# Designing a minibinder for 2-phospho-L-lactate guanylyltransferase

The target is bacterial 2-phospho-L-lactate guanylyltransferase.

Target sequence: MQATSFTYDPGTRSGSVLLDDGTPVDFDAPAFDAGGLRLLRPGQRVRIETEGEGASLRITLVTLQTL

Starting binder: GKWIVRVIFRDKNGKYRLERFEANTKREAIRIAKRAARELKKQGAKEIMAFVMSEEAFYGEDPNYKDGWYYDENGKFREIQ

Here is the predicted structure of the unmutated complex.
């Protein structure tokens, strides 16, 4: 699933993405670390893996499209 | 190479919107980003952010990638670090 990075805090290694419909979804440090990145900049195209749906949707991995 | 403009804003209904533009030079991409942000501000959009990055930075980790810009609460155009 693809999204756009929205916020990222390097101190916590957490942030949020925007889905293509504009819905913001948060991610935590384990999801970021699972993606193998050193950092994430707002506006980048990302690939995400998720579990659940609707209000229970959570991101389990965030990484860049080329990884 | 190619340059990507990414614009994120919140419309009058509170919904986040995303737009993408492309340019052949960084200078052109910056011009597009600033024009799009100014037009959106004039239309009443909120939380406007515009990012200019090389295609490499847009899709991957690239040491040459660039940060973006946003309009703050006072209407000042600022660089995102």
């Amino acid at each position: 699933m693809q999204a756009t990075s929205f916020t990222y805090d390097p101190g916590t290694r957490s942030g949020s993405v925007l889905l293509d419909d504009g819905t913001p979804v948060d991610f935590d440090a384990p999801a970021f670390d699972a993606g193998g990145l050193r950092l994430l900049r707002p506006g980048q195209r990302v690939r995400i893996e998720t579990e659940g749906e609707g209000a229970s949707l959570r991101i389990t991995l965030v990484t860049l499209q080329t990884l | 190479g190619k340059w990507i403009v990414r614009v994120i804003f919140r419309d009058k209904n509170g919904k986040y919107r995303l737009e993408r533009f492309e340019a052949n030079t960084k200078r052109e991409a910056i011009r597009i980003a600033k024009r799009a942000a100014r037009e959106l501000k004039k239309q009443g959009a909120k939380e406007i952010m515009a990012f200019v990055m090389s295609e490499e930075a847009f899709y991957g980790e690239d040491p040459n990638y660039k940060d973006g810009w946003y309009y703050d609460e006072n209407g000042k155009f600022r660089e995102i670090q």

Every structure here is modeled, so read each effect on binding as a prediction rather than a measurement.

## Variant 1

Suppose the starting binder acquires Y59L + G60M. Which way does binding move?

Result: Downward, by prediction. In the binder's second helix, Y59 rests against target R45 and Q65 and hydrogen-bonds through its backbone to target T66, while the backbone of loop residue G60 bonds to target Q44. The variant cannot be placed reliably, so a need for glycine's flexibility is only a guess. The starting design remains the incumbent.

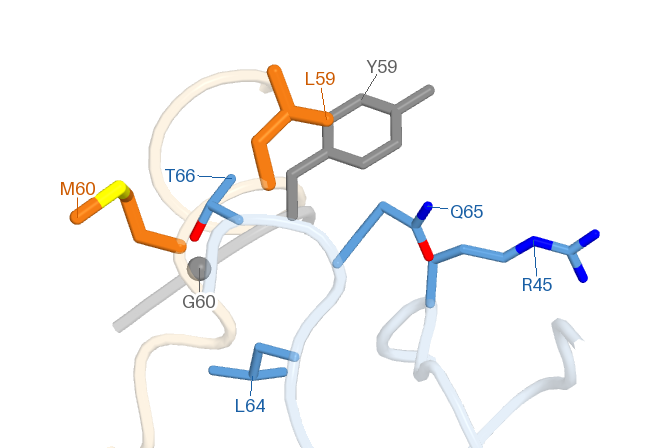
Y59L + G60M near target R45, L64, Q65 and T66, with old side chains gray, new ones orange and target residues blue. Dashes in these pictures mark polar contacts in a single prediction; some don't hold up in repeat predictions, and the text doesn't count them.

## Variant 2

Could K15N + F51M + G60H give the binder a tighter hold?

Result: No, the predicted hold is looser. The incumbent's F51, on strand 3, covers target P42 and G43, while K15, on strand 2, grazes target D21. Removing a flat ring from that patch may hurt, but G60 changes too, and the new binding geometry is uncertain.

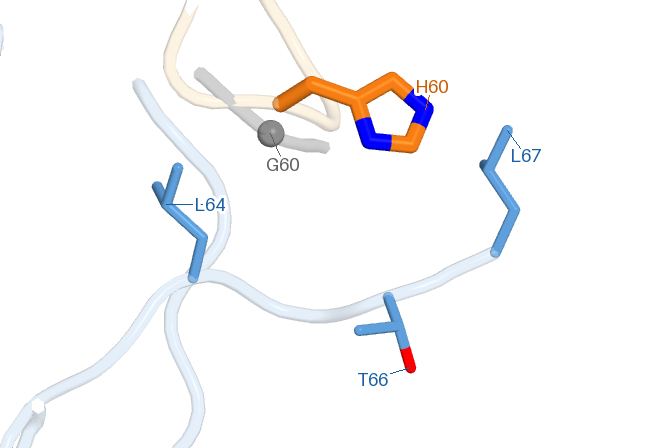
G60H near target L64, T66 and L67.

## Variant 3

If we introduce E56P + Y59N, does binding go down?

Result: No, it is predicted to rise, and this becomes the incumbent. Both positions lie in helix 2. Position 56 has no lasting target contact either way, and N59 only brushes target R45 and Q65. Binder E61 now meets target T66, and G60's backbone bonds there instead of to target Q44. The helix and loop may settle differently, though neither substitution can be credited alone.

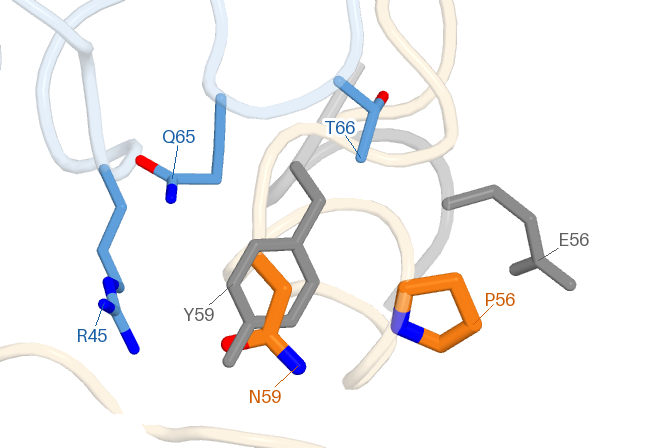
E56P + Y59N with target R45, Q65 and T66.

## Variant 4

What does R6Q + K26E + E61Y do to affinity?

Result: Predicted affinity hardly changes, so the incumbent stays. On strand 1, binder position 6 shifts from target G43 to T4. Loop residue Y61 touches target T66 as the glutamate did, and position 26, in helix 1, stays off the interface.

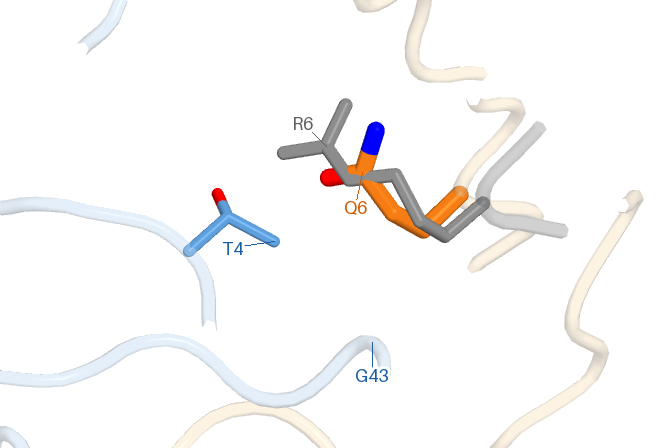
R6Q beside target T4 and G43.

## Variant 5

How does R6Q + N64D compare with the incumbent?

Result: It falls behind in predicted binding. Binder Q6 hydrogen-bonds to target T4, and loop residue D64 skims target Q44. Along strand 2, however, K15 loses its bond to target D21's backbone, and Y16 leaves target L18 and G22. Those losses may outweigh the gains.

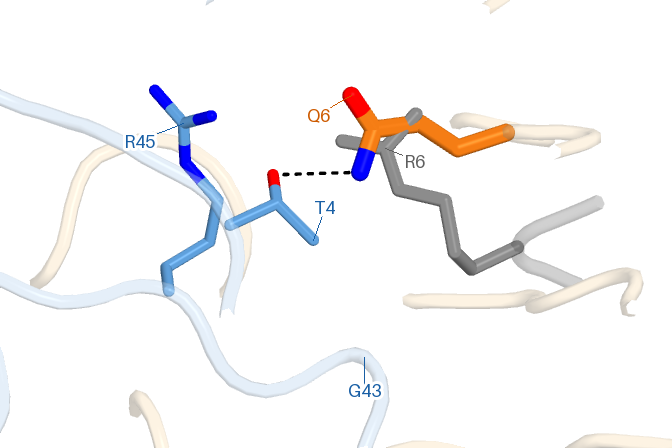
R6Q with target T4, G43 and R45.

## Variant 6

What do you think: does N64S + Y65M make the binder stick better?

Result: No, predicted binding is far worse. Both new loop residues just reach target R41, whereas Y65 grazed target Q44, and binder R6 loses contact with target G43. Such small changes do not explain so large a drop.

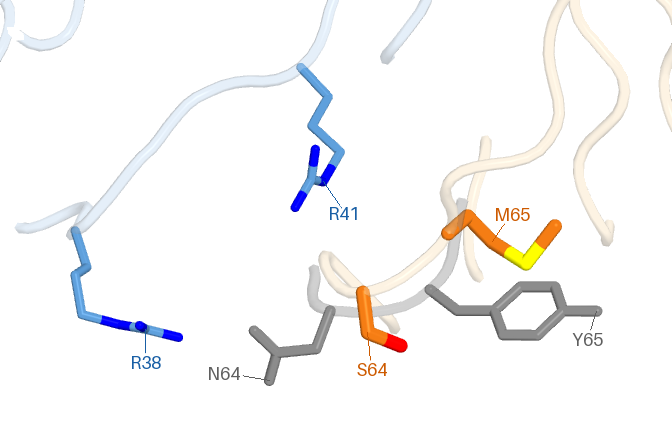
N64S + Y65M near target R38 and R41.

## Variant 7

Imagine the incumbent with Y16E + F51M + F58L. Where does binding go?

Result: Sharply downward in the prediction, with no dependable bound arrangement. The incumbent's Y16 lies across target F6, L18, G22 and P24, its F51 covers target P42 and G43, and its F58, in helix 2, leans on target R45. Glutamate probably suits Y16's greasy patch poorly, but all three rings disappear together.

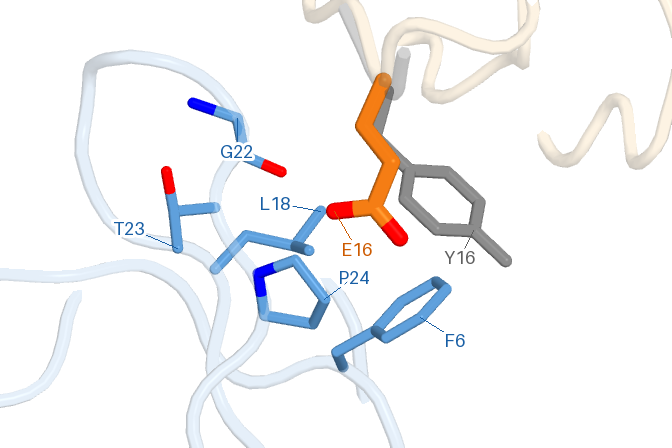
Y16E against target F6, L18, G22, T23 and P24.

## Variant 8

Might K15P + Y16L + G60L tighten the grip?

Result: No, the expected grip is much looser, and the variant's placement is unclear. In the incumbent, K15 bonds to target D21's backbone, Y16 covers the patch around target F6, and G60's backbone bonds to target T66. Proline may disrupt strand 2, while leucine offers neither tyrosine's breadth nor glycine's flexibility.

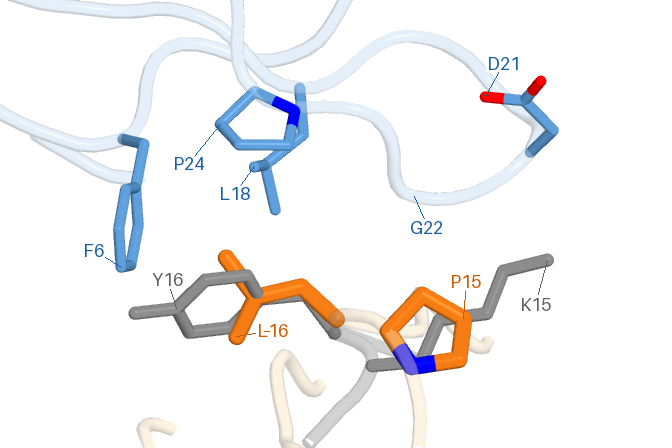
K15P + Y16L with target F6, L18, D21, G22 and P24.

## Variant 9

So if we make M53A + P63A, does binding drop?

Result: Yes, predicted binding drops steeply. The incumbent's M53, on strand 3, sits against target G43 and Q44, and its loop residue P63 against target L64. Neither alanine keeps a steady contact, and binder A57 loses its backbone bond to target Q44. A methyl group seems too short to fill these spaces.

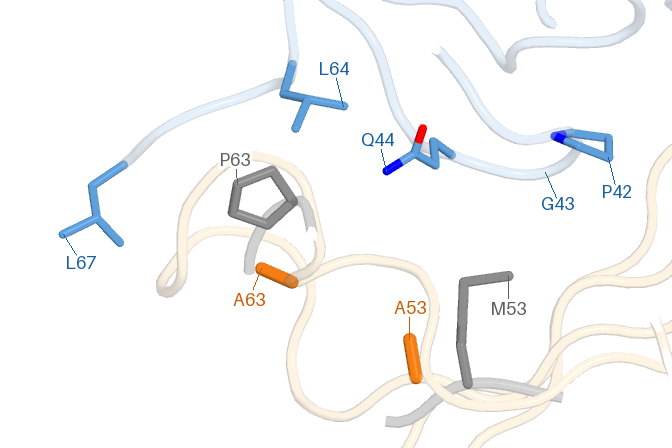
M53A + P63A with target P42, G43, Q44, L64 and L67.

## Variant 10

What happens to affinity with R6Q + R20F + E61Y?

Result: Computed affinity rises, and all three carry forward. Binder Q6 hydrogen-bonds to target T4 and the backbone of target G43. On strand 2, F20 lies against target D20, where arginine made no steady contact, and Y61 spreads across target Q65, T66 and L67. Variant 4 shares R6Q + E61Y without a gain, which points toward F20, although K26E clouds that comparison.

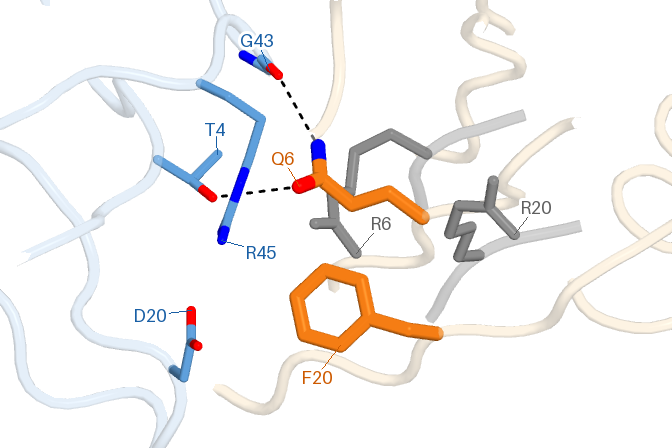
R6Q + R20F with target T4, D20, G43 and R45.

## Variant 11

Where does F58Y + Y61E stand against the incumbent?

Result: Behind it on modeled binding. Binder Y58 still engages target R45, but E61 keeps only target T66, suggesting that a broad ring covers this stretch better. Binder Q6 also loses its hydrogen bonds and F20 its contact, so the cause may be spread out.

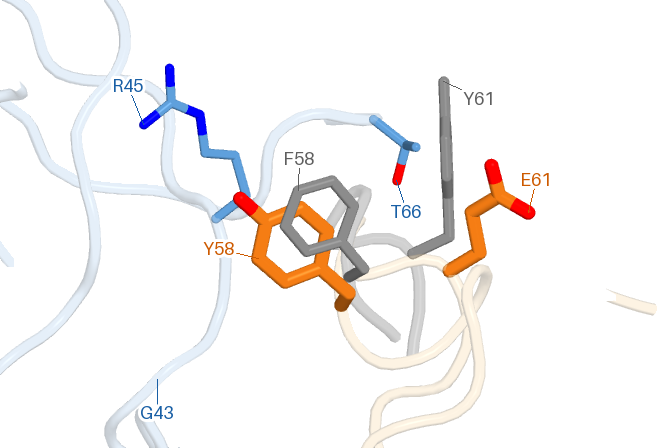
F58Y + Y61E with target G43, R45 and T66.

## Variant 12

Would you expect P63Y + Y65W to make the binder stick better?

Result: Yes, predicted binding improves, giving a new incumbent. In the binder's loop, Y63 keeps proline's contact with target L64 and also reaches target L37, while W65 stays against target R41 but gives up tyrosine's bond to target P42's backbone. Larger rings plausibly bury more surface, though their separate contributions are unknown.

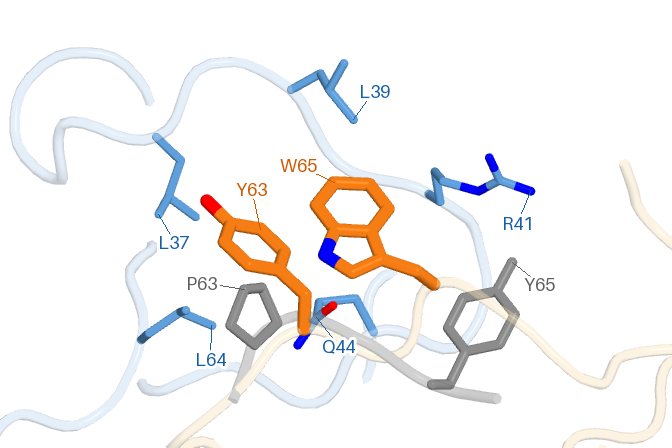
P63Y + Y65W with target L37, L39, R41, Q44 and L64.

## Variant 13

Give the incumbent Q6N + Y16R + Q81M. In which direction does binding shift?

Result: Far downward, by prediction. The shorter N6 keeps the bond to target G43 but misses target T4. Binder R16 still touches target F6 and L18, bringing a probably unwelcome charge to nonpolar surface. At the binder's C-terminus, a backbone bond to target R41 fades to a glancing contact.

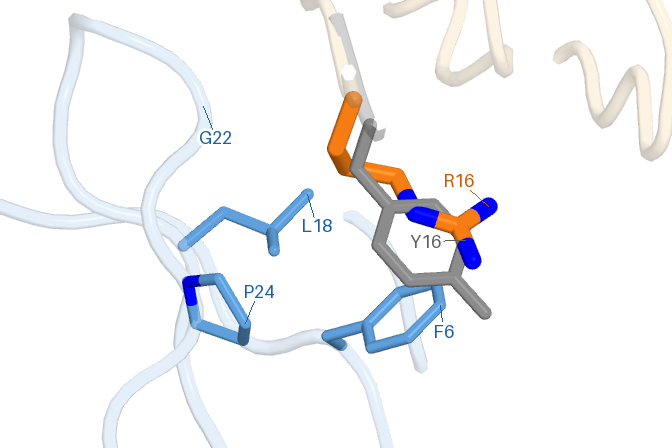
Y16R against target F6, L18, G22 and P24.

## Variant 14

Could L18E + E47Y + N64D strengthen the hold?

Result: No, the computed hold is much weaker, and no trustworthy complex emerges. In the incumbent, strand 2's L18 nestles against target T4 and L18, loop residue E47 grazes target F6, and N64's backbone bonds to target Q44. Burying a charge at binder position 18 is a likely culprit, though it is not tested alone.

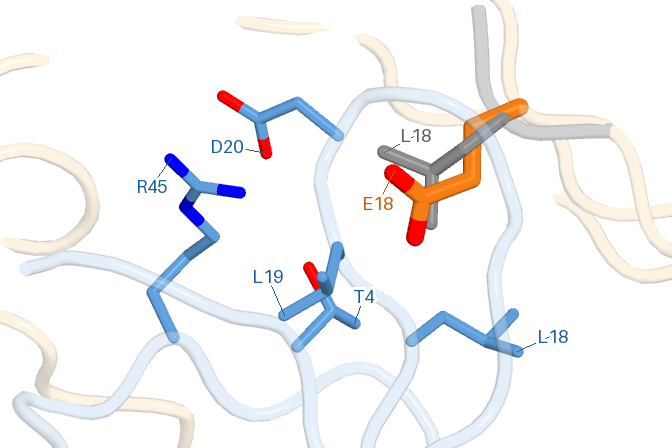
L18E among target T4, L18, L19, D20 and R45.

## Variant 15

If we introduce L18Q + Y61Q, does binding fall?

Result: Yes, it is predicted to fall a long way. Binder Q18 hydrogen-bonds to target T4 and target L19's backbone, while Q61 retains target Q65 and L67 but loses target T66. The new polar bonds apparently cannot replace the packing of leucine and tyrosine.

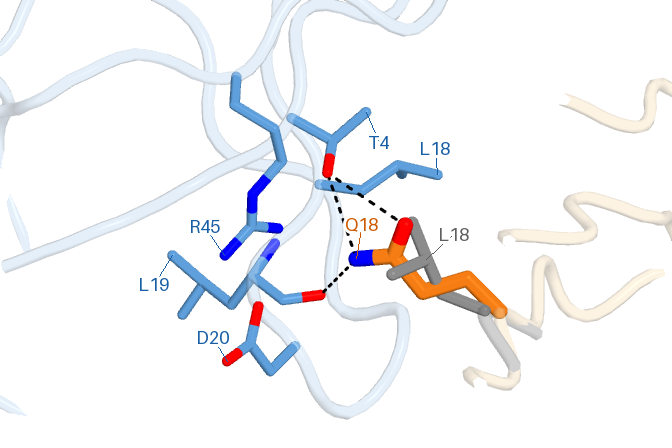
L18Q among target T4, L18, L19, D20 and R45.

## Variant 16

What effect does I8M + L18V + F58Y have on affinity?

Result: It greatly reduces predicted affinity. On strand 1, M8 presses against target T4, F6 and L18, which isoleucine only brushed, but V18 leaves target T4 and L18 for target D20. Binder Y58 loses the backbone bond to target R45. Hydrophobicity alone may be insufficient without the matching shape.

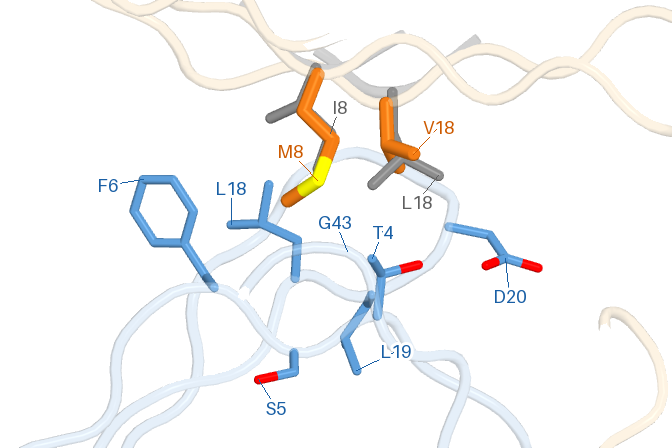
I8M + L18V with target T4, F6, L18 and D20.

## Variant 17

In your view, does N64D + Y70K help the binder stick?

Result: No, predicted binding stays about level, and the incumbent stands. Binder D64 forms a salt bridge with target R41, but positions 62 and 64 lose their backbone bonds to target Q44, perhaps an even trade. Position 70, on strand 4, stays off the interface.

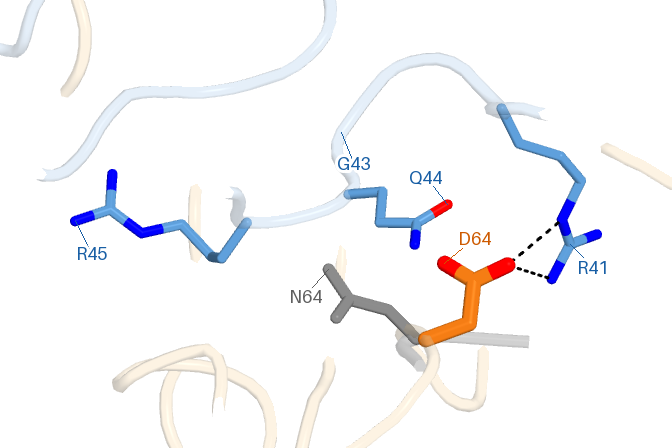
N64D with target R41, G43, Q44 and R45.

## What the target wants

The best design is variant 12, which carries R6Q + R20F + E56P + Y59N + E61Y + P63Y + Y65W and is predicted to bind far better than the start.

Its sequence: GKWIVQVIFRDKNGKYRLEFFEANTKREAIRIAKRAARELKKQGAKEIMAFVMSEPAFNGYDYNWKDGWYYDENGKFREIQ

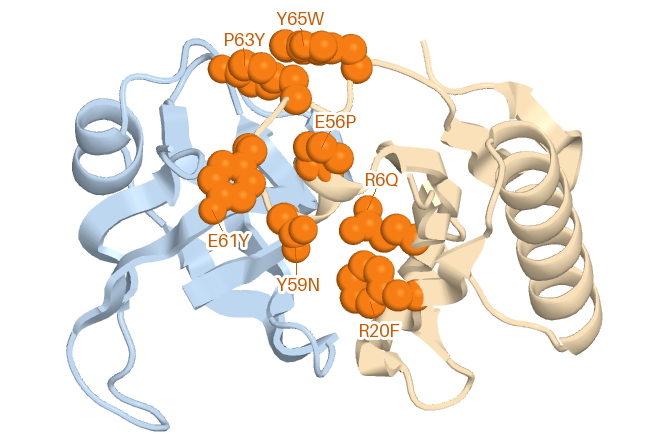
The final complex, with the target pale blue, the binder pale orange and side chains that differ from the start as orange spheres.

On the binder's sheet, the predictions favor aromatic Y16 and aliphatic L18 over the patch formed by target T4, F6 and L18, with F20 against target D20. They favor nonpolar M49 and F51 around target P42, and a glutamine at position 6, long enough to bond to both target T4 and G43.

In helix 2 and the following loop, they favor rings: F58 on target R45, Y61 along target Q65 to L67, Y63 on target L37 and L64, and W65 on target R41. The binder's backbone supplies the hydrogen bonds here, including one from G60 to target Q65.

Because substitutions come in groups, the warnings are inferences. The predictions disfavor charged or smaller residues at binder position 16, polar or shorter ones at 18, bulk at 60, tyrosine at 58, alanines at 53 and 63, and losing the rings at 51, 61 or 65.